Side-chain substitutions in a nanobody against a Clostridium DUF4325 protein

The starting design was a 120-residue nanobody, modelled with its three CDR loops and one framework face against a DUF4325 domain-containing protein from Clostridium. All structures and binding effects here were inferred by computation rather than measured.

Target sequence: MKIEKINVLCKYSINIEKNKFIIKGDGLFSKEDAEDYIKIFQNAIKTTDVKDLILIIDNGQFRMSFPDTKSFYENVCNAYINAEFKEKYIIMPENDIAKIQIRKNADRIFDYIKVISDINVIE

Starting nanobody: DVQLVESGGGLVQPGGSLRLSCAASGDISNIVLNGWYRQAPGKQRELVATIDYRGNTNYADSVKGRFTISRDNAKNTVYLQMNSLRPEDTAVYYCNAVKQIRPFYPPDYWGQGTLVTVSS

The predicted pose of the binder on its target:
């Protein structure tokens, strides 16, 4: 399965390969883009049996264009944490500012989701 | 390829105002976001305000109602008007520009920073 959306400044996709459910967000996300990104994830897990799948959240090329919004980050954290995958991993952004924003606003996610350097460390 | 120069920092008393300027030169094509960031001693750099290519603005909660970002396209200059300043606003302020370049990985450009000190 593959779902892909291309916007003006970003793109995001879901790709299921073997036992991996890969959600990837690339580029500069507005608040509206980021909200749609999480909505596409939530819709996909309603129609997919994910209990035997490994979630990979690939934020390597991810950047947001808006400052902290605690409620947005809480909703994102809950969506990822509550999804019933076998295992869950996140690739942190290469961009230092995006990295800082995730750590500042979504630090609780790391109690539930492990950081990896790239997708190839899983298998 | 983009050069950014900040000015307007200084020492100000609590409740005072400052206006920061960020002049852009060089290859300013394809800038899709301008921003102001700040870094206080011992803290990480944080986003304060942004203005995108359509003119939409966003502010950190800590500065809403006190700070205003604006852009003068004729002068290639972005401003941060800072009112009702507090000691916790003390930081080095950096301006930032983000370009849309293919592929979808928007590189950042940074100024050297201007110090704002809010102290009695």
């Amino acid at each position: 399965m593959k779902i892909e959306k291309i916007n003006v400044l970003c793109k995001y996709s879901i790709n299921i390969e073997k036992n991996k459910f890969i959600i990837k967000g690339d580029g500069l996300f507005s608040k509206e883009d980021a909200e749609d990104y999480i909505k596409i994830f939530q819709n996909a897990i309603k129609t997919t049996d994910v209990k035997d799948l490994i979630l990979i959240i690939d934020n390597g090329q991810f950047r947001m264009s808006f400052p902290d919004t605690k409620s947005f980050y809480e909703n994102v954290c809950n969506a990822y944490i509550n999804a019933e995958f076998k295992e869950k991993y996140i690739i942190m952004p290469e961009n230092d500012i995006a990295k800082i924003q995730i750590r500042k606003n979504a630090d609780r996610i790391f109690d539930y989701i492990k950081v990896i350097s790239d997708i190839n460390v899983i298998e | 390829d983009v050069q950014l120069v900040e000015s307007g920092g200084g020492l100000v008393q609590p409740g005072g105002s400052l206006r920061l300027s960020c002049a852009a030169s060089g290859d300013i094509s394809n800038i899709v976001l301008n921003g102001w960031y700040r870094q206080a001693p011992g803290k990480q750099r944080e986003l304060v305000a942004t203005i995108d290519y359509r003119g939409n603005t966003n502010y950190a909660d800590s500065v809403k109602g006190r700070f205003t970002i604006s852009r003068d396209n004729a002068k290639n200059t972005v401003y941060l008007q800072m009112n009702s300043l507090r000691p916790e606003d003390t930081a080095v302020y950096y301006c930032n520009a983000v370009k849309q370049i293919r592929p979808f990985y928007p590189p950042d450009y940074w100024g050297q920073g201007t110090l704002v000190t809010v102290s009695s």

Numbering is sequential along each chain, without an antibody scheme. The nanobody's V32, Y53, Q100 and F104 gathered around target L9, while its L33 lay against target L28 and S65. Binder T50 hydrogen-bonded to the S65 backbone, and binder L47 and N58 covered target F66 and P67. Target R63 formed a hydrogen bond with binder Y37 and a salt bridge with binder D108. This design was the first baseline, the running best against which each mutant was compared.

Y53E+Y59F+F104E+P106E was predicted to be strongly deleterious. No reliable pose emerged, so only the old contacts offered clues. Binder F104 had spread across target I6, L9, C10, K11 and D26, with Y53 on target L9 and P106 on target G27, while Y59 only grazed target P67. Glutamates probably suited this partly nonpolar patch poorly, especially beside the acidic D26.

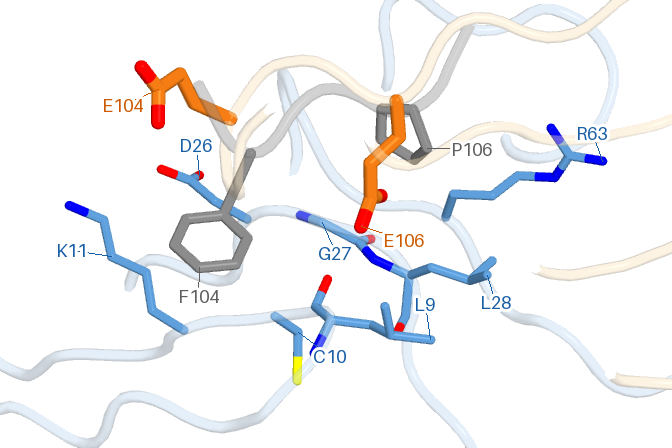
F104E and P106E laid onto the baseline pose near target L9, D26 and G27, with old side chains gray, new ones orange and target residues blue. These views use one predicted model apiece and draw its polar contacts as dashes; some don't hold up in repeat predictions, and the text doesn't count them.

For N58G+Q100R+F104Y+Y105R, the predicted effect was neutral, and the baseline stayed. In the binder, G58 gave up most of the packing on target F66 and P67, R100 still met target L9, and Y104 kept the old ring's contacts except target I6. Binder R105 added a hydrogen bond to target Q61. Elsewhere, binder K64 gained a salt bridge to target D68, while binder Y53, P106 and D108 lost contacts. Gains and losses may have cancelled.

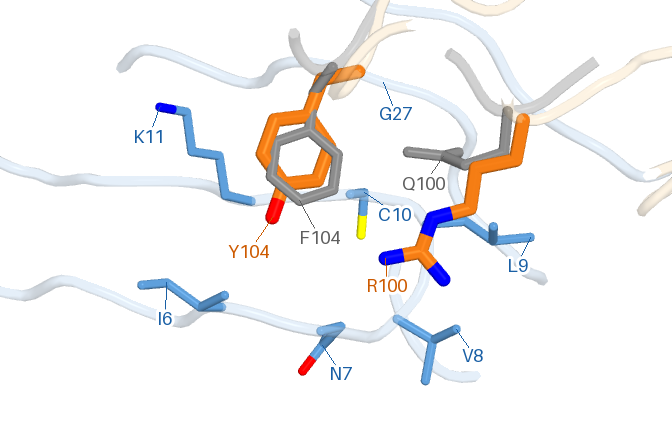
F104Y and Q100R beside target I6 through K11 and G27.

T50L+Y53W+N58H+F104M was predicted to be strongly deleterious and could not be placed with confidence. Leucine lacks the hydroxyl with which T50 could bond to the target S65 backbone, and methionine lacks the flat ring that F104 laid around target L9. Either loss might have mattered, as might the larger side chains at 53 and 58.

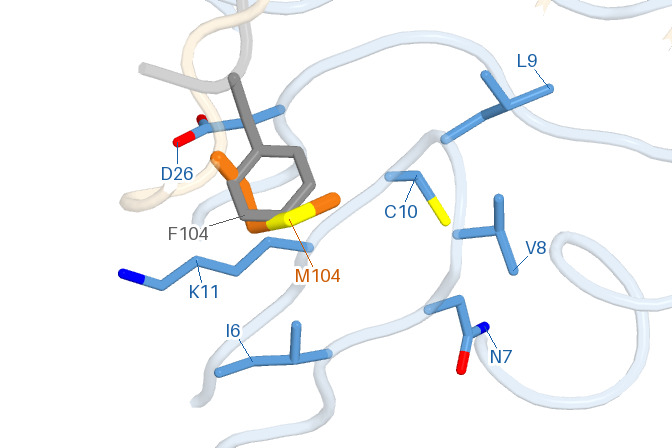
F104M beside target I6 through K11 and D26.

L33W alone was predicted to be strongly deleterious. The leucine had rested on target L28 and S65, and the mutant had no dependable pose. The much larger indole may have been hard to accommodate among the starting design's side chains.

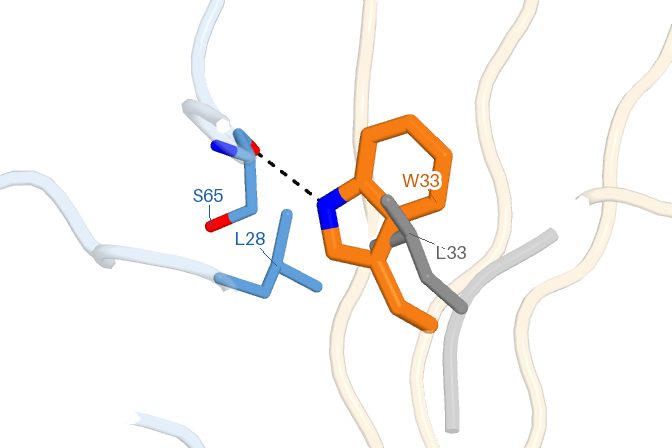
L33W with target L28 and S65.

T50M+Y53N+P106L+D108E was predicted to be deleterious, and its position on the target was uncertain. It removed the T50 hydroxyl, the aromatic ring on target L9 and the rigid proline against target G27. Glutamate kept the charge of D108, but its extra length may have fitted target R63 and N95 less well.

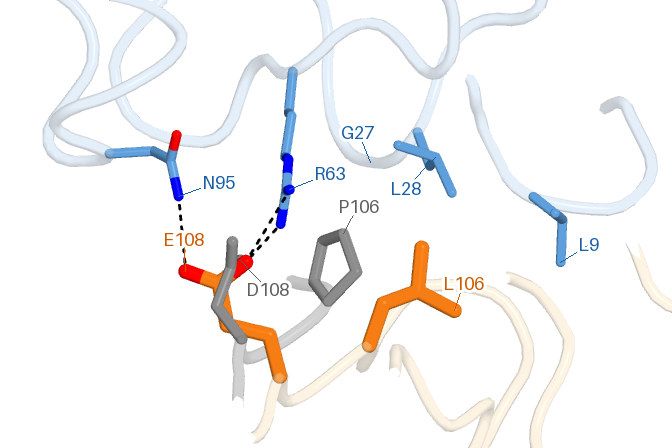
P106L and D108E near target G27, R63 and N95.

The prediction for V32P+T50R+N58G+V98I was strongly deleterious, again without a trustworthy pose. Binder V32 had touched target L9, N58 had covered target F66 and P67, and V98 had just brushed target R63. Arginine may have been too long for the place T50 held beside target S65, and proline and glycine could have altered the loop backbones.

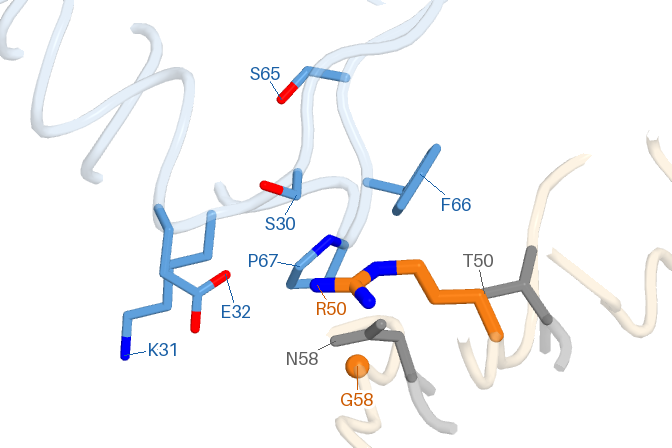
T50R and N58G near target S65, F66 and P67.

L33W+Y53F+Q100L+Y105K was predicted to be beneficial and became the baseline. W33 kept the packing on target L28 and S65 and hydrogen-bonded to the S65 backbone, while binder T50 lost its bond there. F53 reached target V8 as well as L9, L100 only skimmed V8, and K105 stayed against target Q61. Binder N96 and D61 gained hydrogen bonds to target R63 and D68, respectively, although binder E46 lost its salt bridge to target K104. Since L33W alone had fared badly, its companions apparently either accommodated the tryptophan or outweighed its cost.

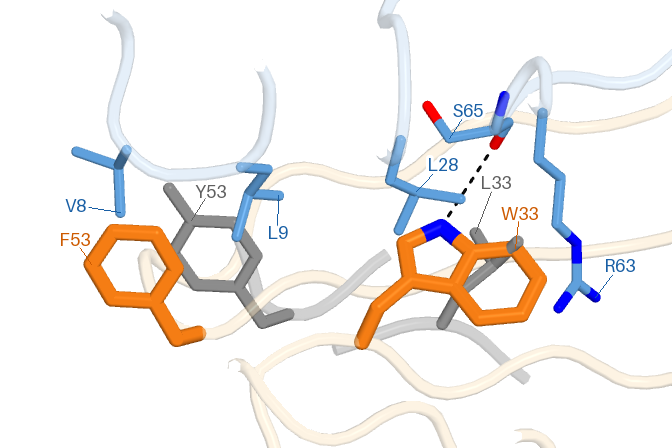
L33W and Y53F with target V8, L9, L28 and S65.

P103A was predicted to be strongly deleterious and left no credible pose. This proline had made no lasting target contact, so contacts did not explain the result. It may have held CDR3 in a shape that presented the neighboring F104.

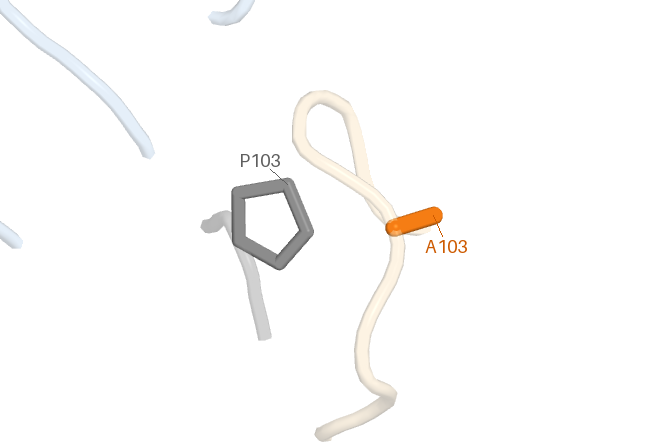
P103A laid onto the baseline pose, with no target residue close enough to draw.

W33M+T50R+F53M+N58P came out as strongly deleterious in the prediction, with its placement unresolved. Flexible methionines replaced the rings on target L28 and L9, and M33 could not supply the indole's hydrogen bond to target S65. A long arginine at 50 and a proline at 58, both near target P67, may have added strain.

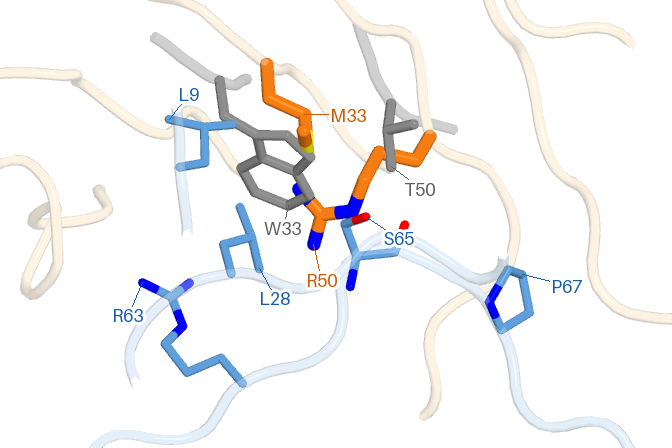
W33M and T50R near target L28, S65 and P67.

W33Y+D108M was predicted to be strongly deleterious. No convincing pose was found, but methionine could not reproduce the salt bridge from D108 to target R63 and was a poor hydrogen-bond partner for target N95. That was a plausible cause, though the altered ring beside target S65 could have contributed.

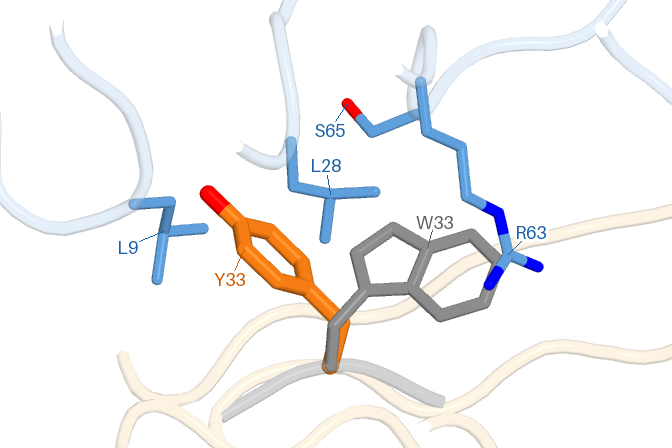
W33Y laid onto the baseline pose near target L28, R63 and S65.

For V32I+F53Y, the predicted effect was strongly deleterious. I32 still met target L9, but Y53 kept only target V8. Binder P106 left target G27 and binder D108 lost its bond to target N95, while binder R45 gained packing on target I97. An extra carbon and a hydroxyl may have shifted the fit, though these modest changes only partly explained so large a penalty.

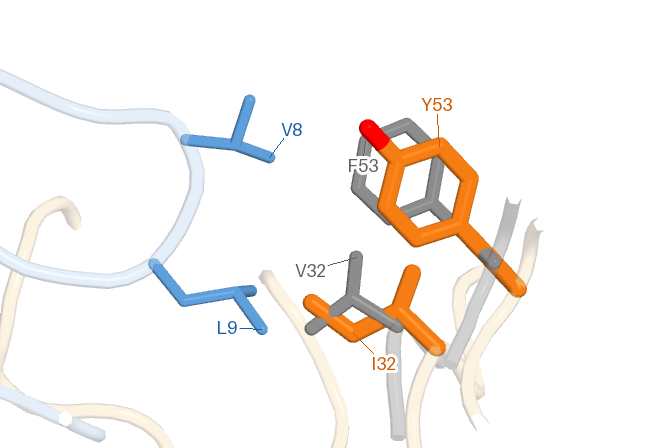
F53Y and V32I with target V8 and L9.

Y59A+N96R was predicted to be strongly deleterious and yielded no reliable pose. Binder N96 had hydrogen-bonded to target R63, so an arginine there probably brought positive charges together. Y59 had only lightly touched target P67 and D68, but its ring may have supported the nanobody's own fold.

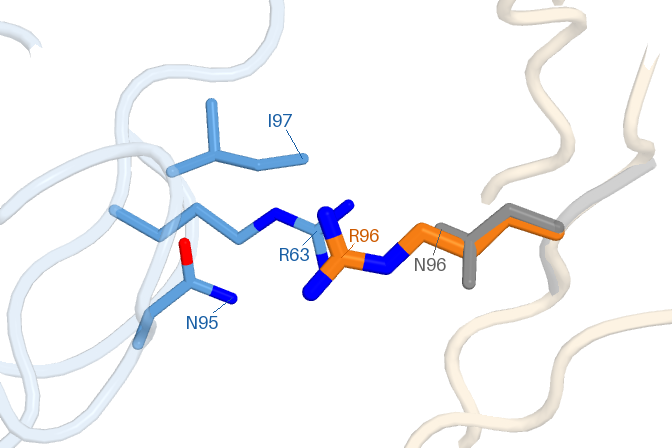
N96R laid onto the baseline pose near target R63, N95 and I97.

P107R was predicted to be beneficial and was carried forward. Neither side chain made a persistent target contact, which suggested an indirect effect through CDR3 shape. Binder L100 now lay against target L9, and F104 formed a backbone-to-backbone hydrogen bond with target G27. Binder D61 lost its hydrogen bond to target D68, but also escaped a close approach between their negative charges.

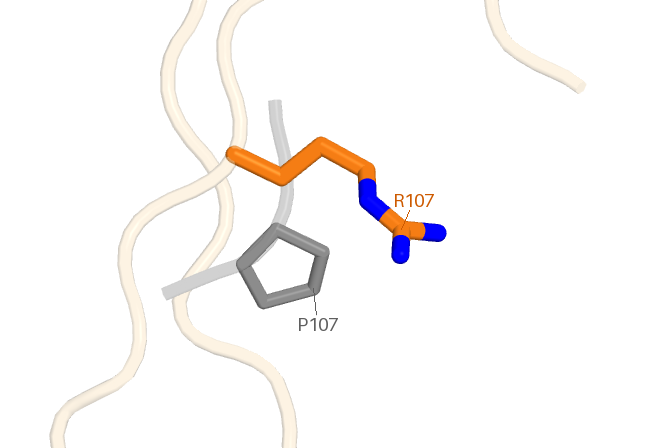
P107R, with no target residue close enough to draw.

W33L+T57I was predicted to be beneficial, and both substitutions entered the baseline. The restored leucine still covered target L28 and S65, and the hydrogen bond to the S65 backbone returned to binder T50. Binder V32 gained target L28 and N58 regained target F66, while binder N96 and V98 lost their contacts with target R63 and L28, respectively. Position 57 had no regular target contact before or after, leaving its role unclear.

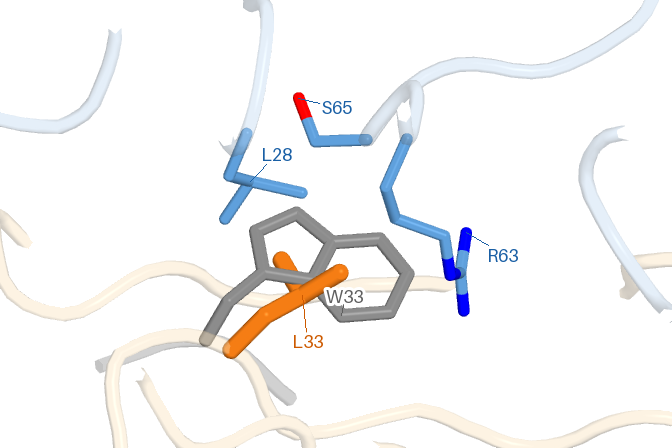
W33L with target L28, R63 and S65.

L33W, made on this baseline, was predicted to be deleterious. The tryptophan again bonded to the target S65 backbone, and the binder's N96 and V98 contacts returned at the expense of those just gained by V32, T50 and N58. With I57 held constant, this mutant isolated a preference for leucine, perhaps because the smaller side chain let its neighbors reach the target.

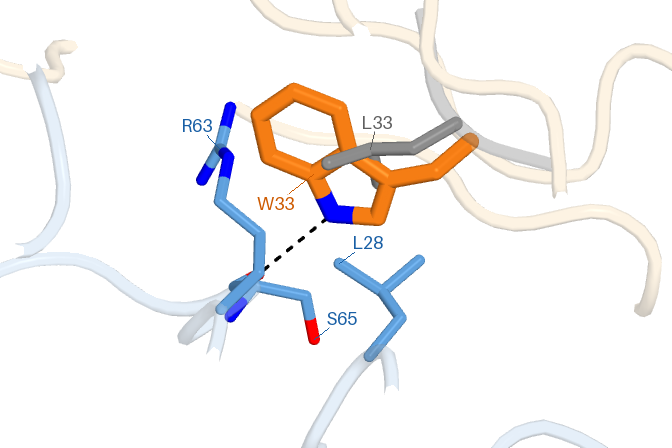
L33W with target L28, R63 and S65.

The best design overall was Y53F+T57I+Q100L+Y105K+P107R, with leucine back at 33. It was predicted to be far better than the start, and its interface was modelled with confidence.

Final nanobody: DVQLVESGGGLVQPGGSLRLSCAASGDISNIVLNGWYRQAPGKQRELVATIDFRGNINYADSVKGRFTISRDNAKNTVYLQMNSLRPEDTAVYYCNAVKLIRPFKPRDYWGQGTLVTVSS

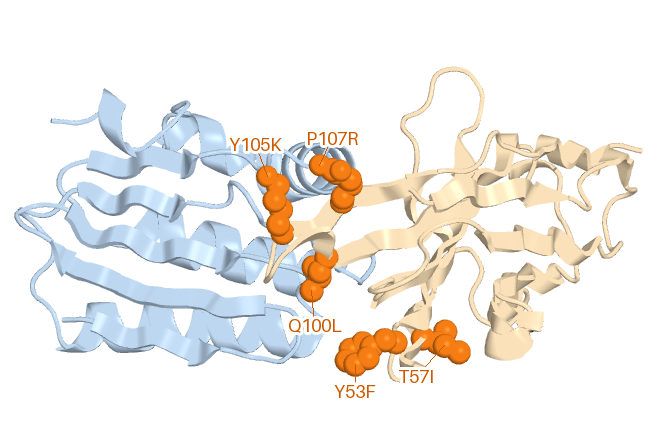
The final complex, with the target pale blue, the binder pale orange and side chains that differ from the start as orange spheres.

The predictions favored nonpolar cover for target L9, supplied by binder V32, F53, L100 and an aromatic ring at 104. At target L28 and S65, they favored leucine at binder position 33 alongside the small, hydrogen-bonding T50, with binder L47 and N58 over target F66 and P67. Target R63 was best served by the binder's acidic D108 and polar Y37, while framework Y37, W110 and Q44 covered the target helix at I97 and I100. Within CDR3, proline was preferred at 103 and arginine at 107, although neither held a steady contact.

The predictions disfavored tryptophan at binder position 33 relative to leucine, and alanine at 103. Less certainly, because these came in combined mutants, they also argued against glutamates facing the target's L9 and G27 region, bulky residues at 50, arginine at 96 and loss of the negative charge at 108.